Biochemist: The target is a cupin type-1 domain-containing protein from Dothideomycetidae fungi, and the binder is an antibody Fv.

Target sequence: MAFKSTNLKERVDTVQEHWHPQHILTLNSSHSIKVASIKGDFVWHSHPDTDELFYCVSGGPFRIELCTSATSPQEAETKGPDETVNLRIGDVFCVPKAMQHRPMADVETGIMLIEKVGTVNTGERERDERTKDVPESAGK

Starting antibody: VH: QVQLVQSGAEVKKPGASVKVSCKAFGYTITSRSMHWVRQAPGQGLEWVGWIHPSKDITRYAQKFQGRVTMTRDTSISTAYMELSRLRSDDTAVYYCARLGAGMGNALASWGQGTMVTVSS VL: DIQMTQSPSSVSASVGDRVTIACQASQYIDYNLNWYQQRPGKAPQLLIYKATSLQSGVPSRFSGSGSGTDFTLTINSLQPEDFATYYCQQSNDILTTFGGGTKLEIK

Here is the predicted structure of the unmutated complex.
């Protein structure tokens, strides 16, 4: 077996769509290390059974809005954020399991994520527009 | 509607080069990635490479490194794949294919294919 | 590179049958697996993306399942127009790869 490293920035450079994390490798058969390219605002969501670690690889800064008092995405949308975490290149932040959060980037930003295998990027929200087929014209 | 129209069939001798064109209708060619996939007669699909929609970034399958070049001309909404030093085992139908938005990098639209025949 | 092993390589079935086609990735690809149908003499057409999502216009008798490394395409109530070759493809990596194909022949 050949032992090879993976360059996160090179993998980010070949991500083809925003907000669609790509699996890179598995840690302990339980956690996935992923890369994504992000721009604009994501949706409020949480992951009830996994923390979600964010690391800024390129571009940025980006931010993660948190709604620590909300127990659903709908409640977070109504209340809005009560905390905001800014990440510049090299920064790491771990969103605790079950916490409502919304990543946001004003410029194209490359990130690394760590979370349990099988985690859907919209969390407890069942398939919304970001995890479904979006019409071509949307391209935003 | 998105439509990809490819150039016509080519017959080439070993050692020659071929350049296949793929003209895009119904979208801006710089808005989505373009892939090239080939299929030898009676065989399966084989990925050839990819060109970034707007940056000068390409990736090619290892077996084509050094022989394939993918480019685009945005003024005429056309992508190109050029394969050099042709061999008889390069005989195949060559397809261009484009990503669908929000489809996890699935190839939602395909050209009609260009038959390239390489024979002595 | 991520290798995709598709089985069976061919299957014969009757109209109305239920057919399953399997695809296995050599490493974890999450749900980044797509299925294509190719009729003789035609370009491939996308059937299913992200393992389970039907492309617009695809009949509901087609379904996809699986995640991680093991994936299945199911055709319920096989129709004569379903005679074609089916390919899986991993799209987790830019160096994307296809399965070897499954030729579906209708008895």
């Amino acid at each position: 077996m050949a032992f090879k490293s993976t360059n996160l920035k090179e993998r980010v450079d070949t991500v083809q769509e925003h907000w669609h994390p790509q699996h890179i490798l598995t840690l302990n058969s339980s956690h996935s290390i992923k890369v994504a390219s992000i721009k604009g605002d994501f949706v409020w969501h949480s992951h009830p059974d996994t923390d979600e670690l964010f690391y800024c690889v390129s571009g940025g800064p980006f931010r993660i809005e948190l709604c620590t008092s909300a127990t659903s995405p709908q409640e977070a949308e109504t209340k809005g954020p009560d905390e905001t975490v800014n990440l510049r290149i090299g920064d790491v932040f771990c969103v605790p399991k079950a916490m409502q959060h919304r990543p946001m980037a004003d410029v194209e930003t490359g990130i690394m994520l760590i979370e349990k295998v099988g985690t859907v990027n919209t969390g407890e929200r069942e398939r919304d527009e970001r995890t479904k087929d979006v019409p071509e014209s949307a391209g935003k | 509607q998105v439509q990809l129209v490819q150039s016509g069939a080519e017959v080439k001798k070993p050692g020659a080069s071929v350049k296949v064109s793929c003209k895009a209708f119904g979208y801006t060619i710089t808005s989505r990635s373009m892939h090239w996939v080939r299929q030898a007669p009676g065989q399966g699909l084989e990925w050839v490479g990819w060109i970034h929609p707007s940056k000068d970034i390409t990736r090619y399958a290892q077996k084509f490194q050094g022989r394939v070049t993918m480019t685009r001309d945005t003024s005429i909404s056309t992508a190109y794949m050029e394969l050099s030093r042709l061999r008889s085992d390069d005989t195949a139908v060559y397809y261009c294919a484009r990503l669908g938005a929000g489809m996890g990098n699935a190839l939602a639209s395909w050209g009609q294919g260009t038959m390239v025949t390489v024979s002595s | 590179d991520i290798q995709m092993t598709q089985s069976p390589s061919s299957v014969s079935a009757s109209v109305g049958d239920r057919v399953t086609i399997a695809c296995q990735a050599s490493q974890y690809i999450d749900y980044n697996l797509n299925w294509y149908q190719q009729r003789p003499g035609k370009a491939p057409q996308l059937l299913i993306y992200k393992a389970t999502s039907l492309q617009s216009g695809v009949p509901s008798r087609f379904s996809g399942s699986g995640s991680g490394t093991d994936f299945t395409l199911t055709i319920n109530s096989l129709q004569p127009e379903d005679f074609a070759t089916y390919y899986c493809q991993q799209s987790n990596d830019i160096l994307t790869t296809f399965g070897g194909g499954t030729k579906l022949e209708i008895k």

Where is the site?

Structural biologist: It centres on target residues T14 to H23, with K34, V117, G118 and E136 around them. Numbering runs sequentially along each chain, with no antibody scheme. Every structure and binding outcome here is a prediction, and none comes from measurement.

Biochemist: If we make heavy-chain P to A at position 53 and L to I at position 99, do we lose affinity?

Structural biologist: No, we gain predicted affinity, and this mutant becomes the reference. Heavy-chain position 53, in CDR-H2, has no lasting target contact either way, while position 99, in CDR-H3, stays against target Q16. Light-chain N92 and I94 now reach target R11, although some contacts with target Q16 and E136 disappear. Neither mutation can be credited alone.

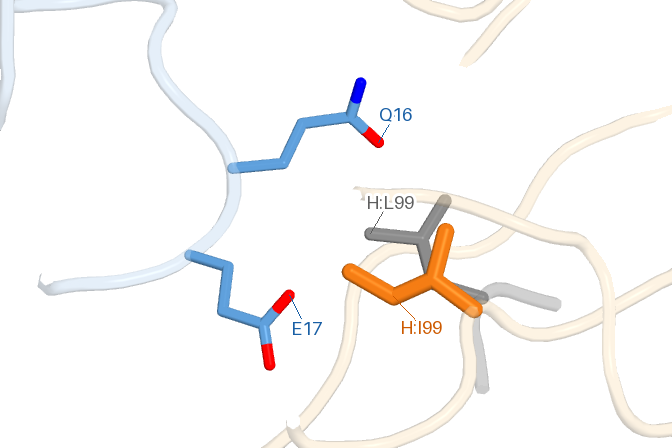
Heavy-chain L to I at position 99 near target Q16 and E17, with the old side chain gray, the new orange and target residues blue. Here and below, any dashes link polar atoms that lie close in one sampled model; some don't hold up in repeat predictions, and the text doesn't count them.

Biochemist: Is binding preserved with light-chain D to E at position 30?

Structural biologist: Yes, essentially preserved in the prediction, so the reference stays. Both acids form a salt bridge from CDR-L1 to target K34, which apparently tolerates the longer side chain.

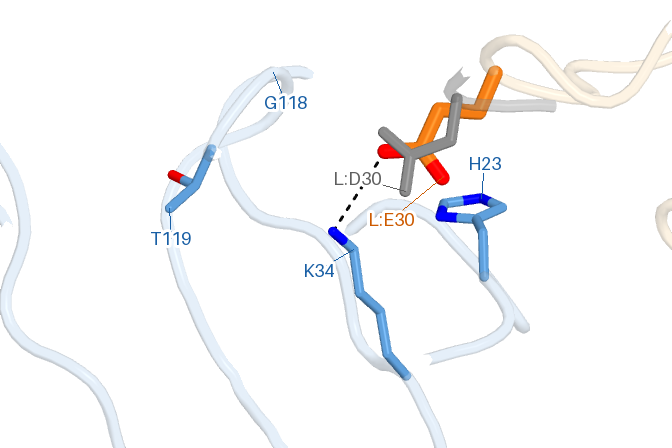
Light-chain D to E at position 30, with target H23, K34, G118 and T119.

Biochemist: Describe the change in predicted affinity from light-chain Y to F at position 31.

Structural biologist: Predicted affinity holds steady, and the reference keeps tyrosine. This CDR-L1 ring trades contact with target V120 for G118, so its hydroxyl seems dispensable in this background.

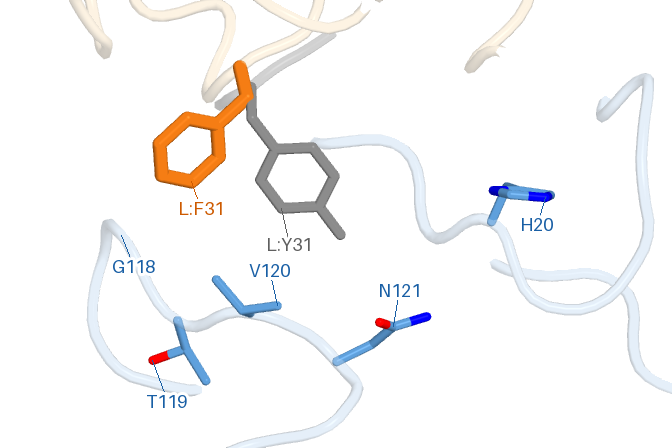
Light-chain Y to F at position 31, with target H20 and G118 to N121.

Biochemist: How's binding affected by light-chain D to S at position 30?

Structural biologist: Very negatively, by prediction, so aspartate stays. The salt bridge to target K34 vanishes, and serine finds no stable partner. A new bridge between heavy-chain R32 and target E17 doesn't compensate. Since glutamate is tolerated here, the negative charge is probably what matters.

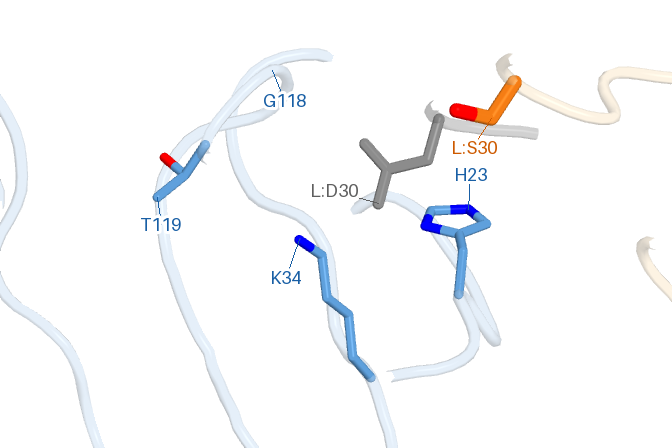
Light-chain D to S at position 30, with target H23, K34, G118 and T119.

Biochemist: Is the interaction likely to be reinforced by heavy-chain W to H at position 50?

Structural biologist: No, it is predicted to be undermined, and the mutation is dropped. This CDR-H2 tryptophan lies against target T14 and Q16 and hydrogen-bonds to Q16. Histidine retains only the packing against Q16, presumably because its smaller ring covers less surface.

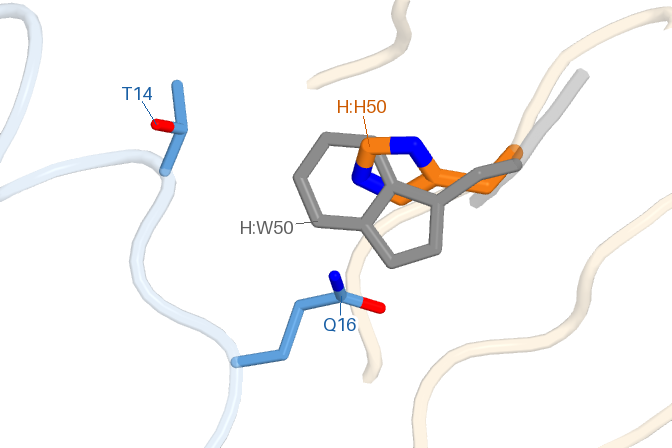
Heavy-chain W to H at position 50, with target T14 and Q16.

Biochemist: Is heavy-chain W to H at position 50, together with N to W at position 105, harmful or helpful?

Structural biologist: Harmful to the modelled complex, so neither is kept. Heavy-chain H50 again loses target T14 and the hydrogen bond to Q16. In CDR-H3, the new tryptophan extends asparagine's contact with target Q16 to V15 and Q22, while light-chain N92 and I94 let go of target R11. The extra bulk doesn't rescue the mutant, though its effect alone is unknown.

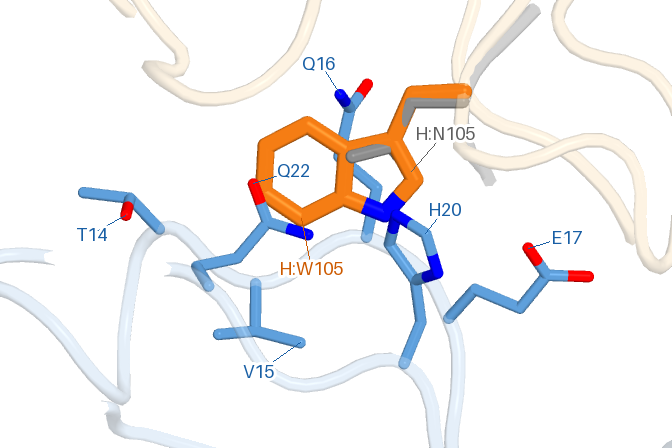
Heavy-chain N to W at position 105, with target T14 to E17, H20 and Q22.

Biochemist: If we make heavy-chain M to R at position 103, do we lose affinity?

Structural biologist: No, predicted affinity increases, making this the reference. Methionine in CDR-H3 only grazes target E17; arginine also brushes target K132 and E136. Heavy-chain K55 gains a hydrogen bond to the target D13 backbone. A positive charge may suit the nearby glutamates, but such light contacts don't establish the cause.

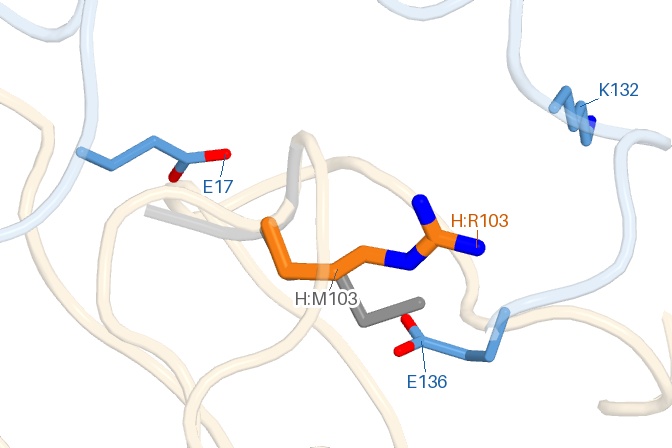
Heavy-chain M to R at position 103, with target E17, K132 and E136.

Biochemist: Is binding preserved with heavy-chain N to H at position 105?

Structural biologist: Preserved and improved, the prediction says, and this mutant takes over as the reference. Asparagine rests against target Q16 and hydrogen-bonds to Q22. Histidine gives up that bond but nestles among target V15, Q16, H20 and Q22, hydrogen-bonding to the backbone of Q16 and E17. Its compact polar ring seems to combine packing with backbone bonds that tryptophan doesn't make in the double mutant.

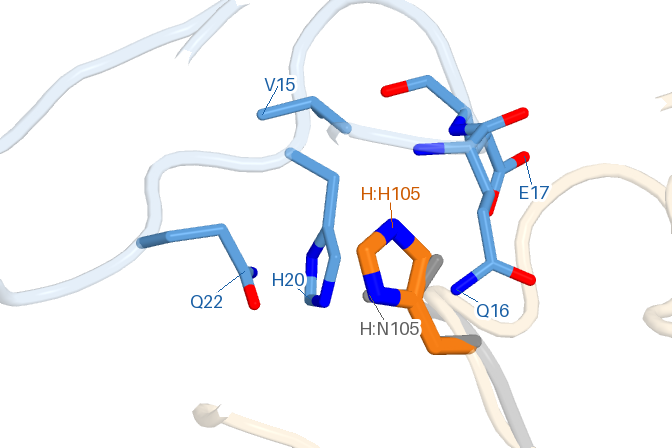
Heavy-chain N to H at position 105, with target V15, Q16, E17, H20 and Q22.

Biochemist: What happens to predicted affinity with heavy-chain R to K at position 103?

Structural biologist: It holds steady, and arginine stays. In the current reference, arginine hydrogen-bonds to the target K132 backbone, whereas lysine merely skims target E17 and E136. That suggests the shared charge matters more than this particular bond.

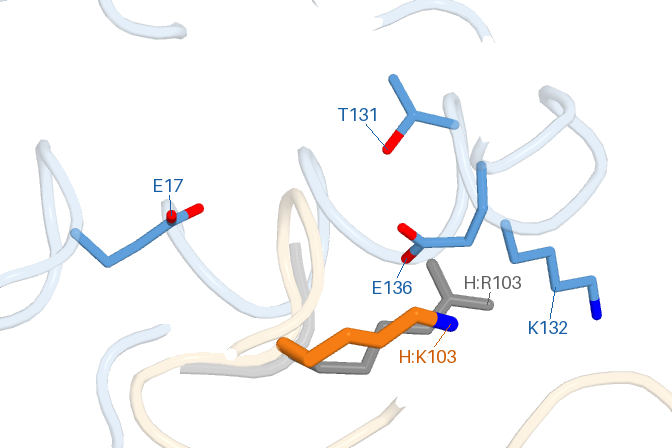
Heavy-chain R to K at position 103, with target E17, T131, K132 and E136.

Biochemist: How's binding affected by heavy-chain H to N at position 35 plus R to H at position 98?

Structural biologist: Predicted binding suffers badly, so the reference stands. In CDR-H1, a hydrogen bond to target Q16 dwindles to a glancing contact. In CDR-H3, the shorter, mostly neutral histidine loses arginine's salt bridge to target E136. The antibody also shifts, and light-chain Y31 loses contacts it makes with target N121 and E124 in the reference. Either mutation, or both, could be responsible.

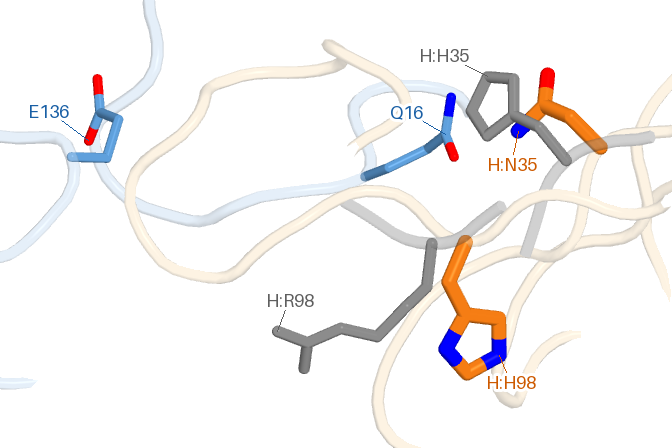
Heavy-chain H to N at position 35 and R to H at position 98, with target Q16 and E136.

Biochemist: Is light-chain K to S at position 50 likely to reinforce the interaction?

Structural biologist: No, it is expected to weaken it, so lysine remains. From CDR-L2, lysine lies against target H20 and forms salt bridges with target E124 and D128. Serine comes only within faint reach of target H20, R127 and D128, probably lacking both the length and the charge for this acidic patch.

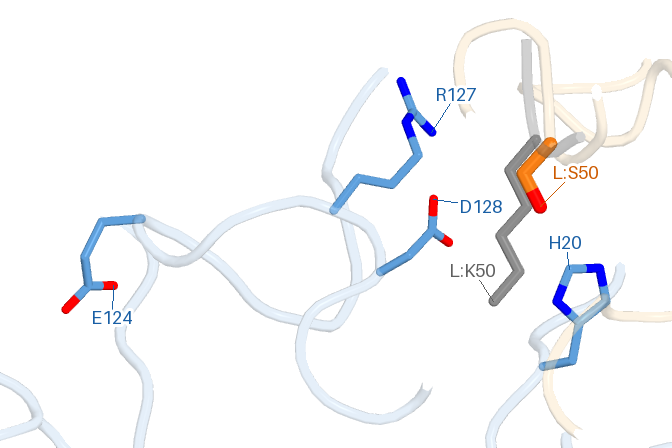
Light-chain K to S at position 50, with target H20, E124, R127 and D128.

Biochemist: Is heavy-chain G to P at position 26, with light-chain S to T at position 91, harmful or helpful?

Structural biologist: Very harmful in the prediction, and both are discarded. The CDR-H1 glycine's marginal contact with target E136 and S137 disappears, while either CDR-L3 residue just grazes target Q22. Elsewhere, heavy-chain G104 loses its hydrogen bond to target E17, and light-chain Y31 its bond to target E124. The mutated residues' own contacts don't explain so large a drop; proline's rigidity or threonine's branching might disturb the loops.

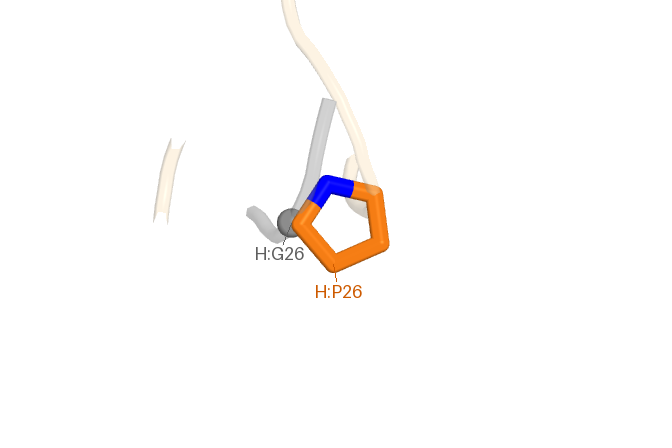
Heavy-chain G to P at position 26, with the old binder overlaid on the new pose and no target residue near enough to draw.

Biochemist: If we make heavy-chain A to S at position 101, do we lose affinity?

Structural biologist: No, predicted affinity is kept, and the reference is unchanged. Alanine in CDR-H3 lightly meets target E17 and E136. Serine hydrogen-bonds to the target T131 backbone, and its own backbone bonds to target D133. These bonds may only repay the cost of displacing water.

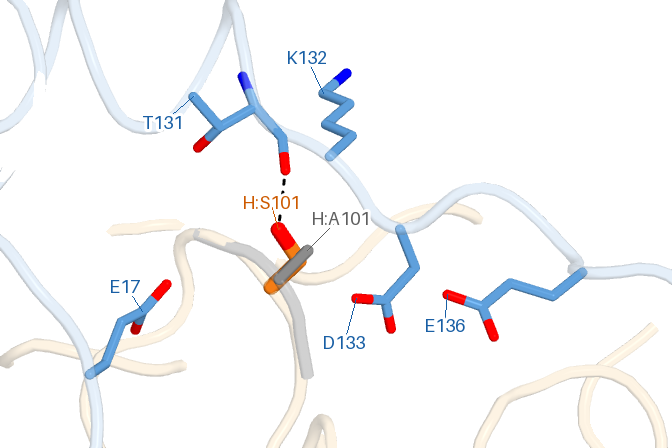
Heavy-chain A to S at position 101, with target E17, T131 to D133 and E136.

Biochemist: Is binding preserved with heavy-chain Y to L at position 27 and G to Y at position 104?

Structural biologist: No, predicted binding is greatly reduced, and neither is carried forward. The CDR-H1 mutation removes a faint contact with target E136. In CDR-H3, tyrosine leans on target H20, but glycine's backbone hydrogen bond to target E17 is gone and the antibody sits differently. Crowding by the new ring is plausible, although the mutations aren't separated.

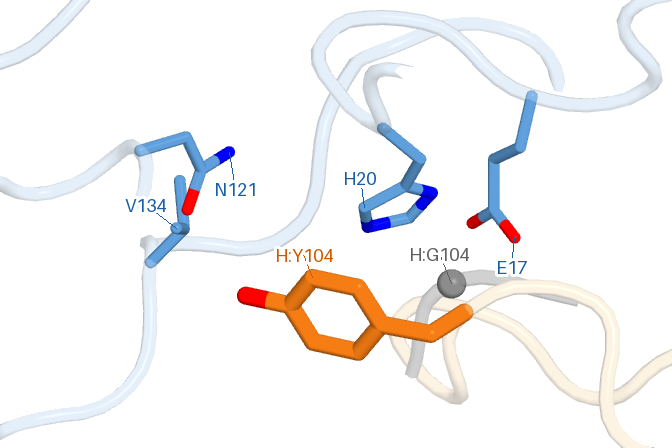
Heavy-chain G to Y at position 104, with target E17, H20, N121 and V134.

Biochemist: Which design comes out best overall?

Structural biologist: The one with heavy-chain P to A at position 53, L to I at position 99, M to R at position 103 and N to H at position 105. Its predicted binding is far better than the starting antibody's, and its interface is modelled with confidence.

Its sequence: VH: QVQLVQSGAEVKKPGASVKVSCKAFGYTITSRSMHWVRQAPGQGLEWVGWIHASKDITRYAQKFQGRVTMTRDTSISTAYMELSRLRSDDTAVYYCARIGAGRGHALASWGQGTMVTVSS VL: DIQMTQSPSSVSASVGDRVTIACQASQYIDYNLNWYQQRPGKAPQLLIYKATSLQSGVPSRFSGSGSGTDFTLTINSLQPEDFATYYCQQSNDILTTFGGGTKLEIK

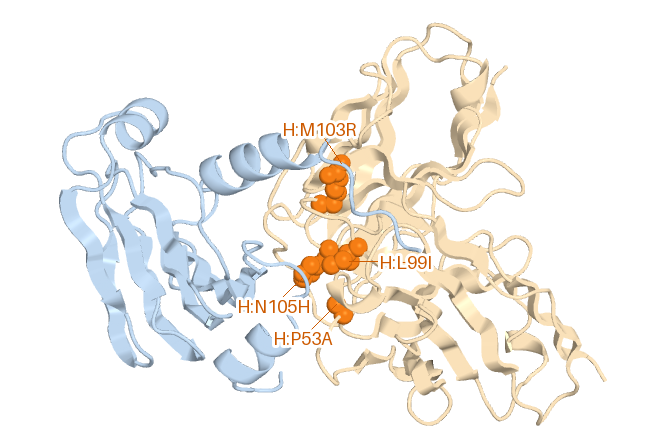
The whole final complex, with the target pale blue, the binder pale orange and side chains that differ from the start as orange spheres.

Biochemist: What does this target want from a binder?

Structural biologist: The predictions favor surrounding target Q16 with heavy-chain H35, a large aromatic at W50, an aliphatic side chain at I99 and a hydrogen-bonding ring at H105. Around that core they favor complementary charges: an acid at light-chain position 30 for target K34, lysine at light-chain position 50 for target E124 and D128, and arginine or lysine at heavy-chain position 103.

They disfavor serine at either charged light-chain position and histidine at heavy-chain position 50. They also suggest retaining heavy-chain G26, H35, R98 for its bridge to target E136, and G104 for its bond to target E17, along with heavy-chain Y27 and light-chain S91, though that evidence comes only from paired mutations.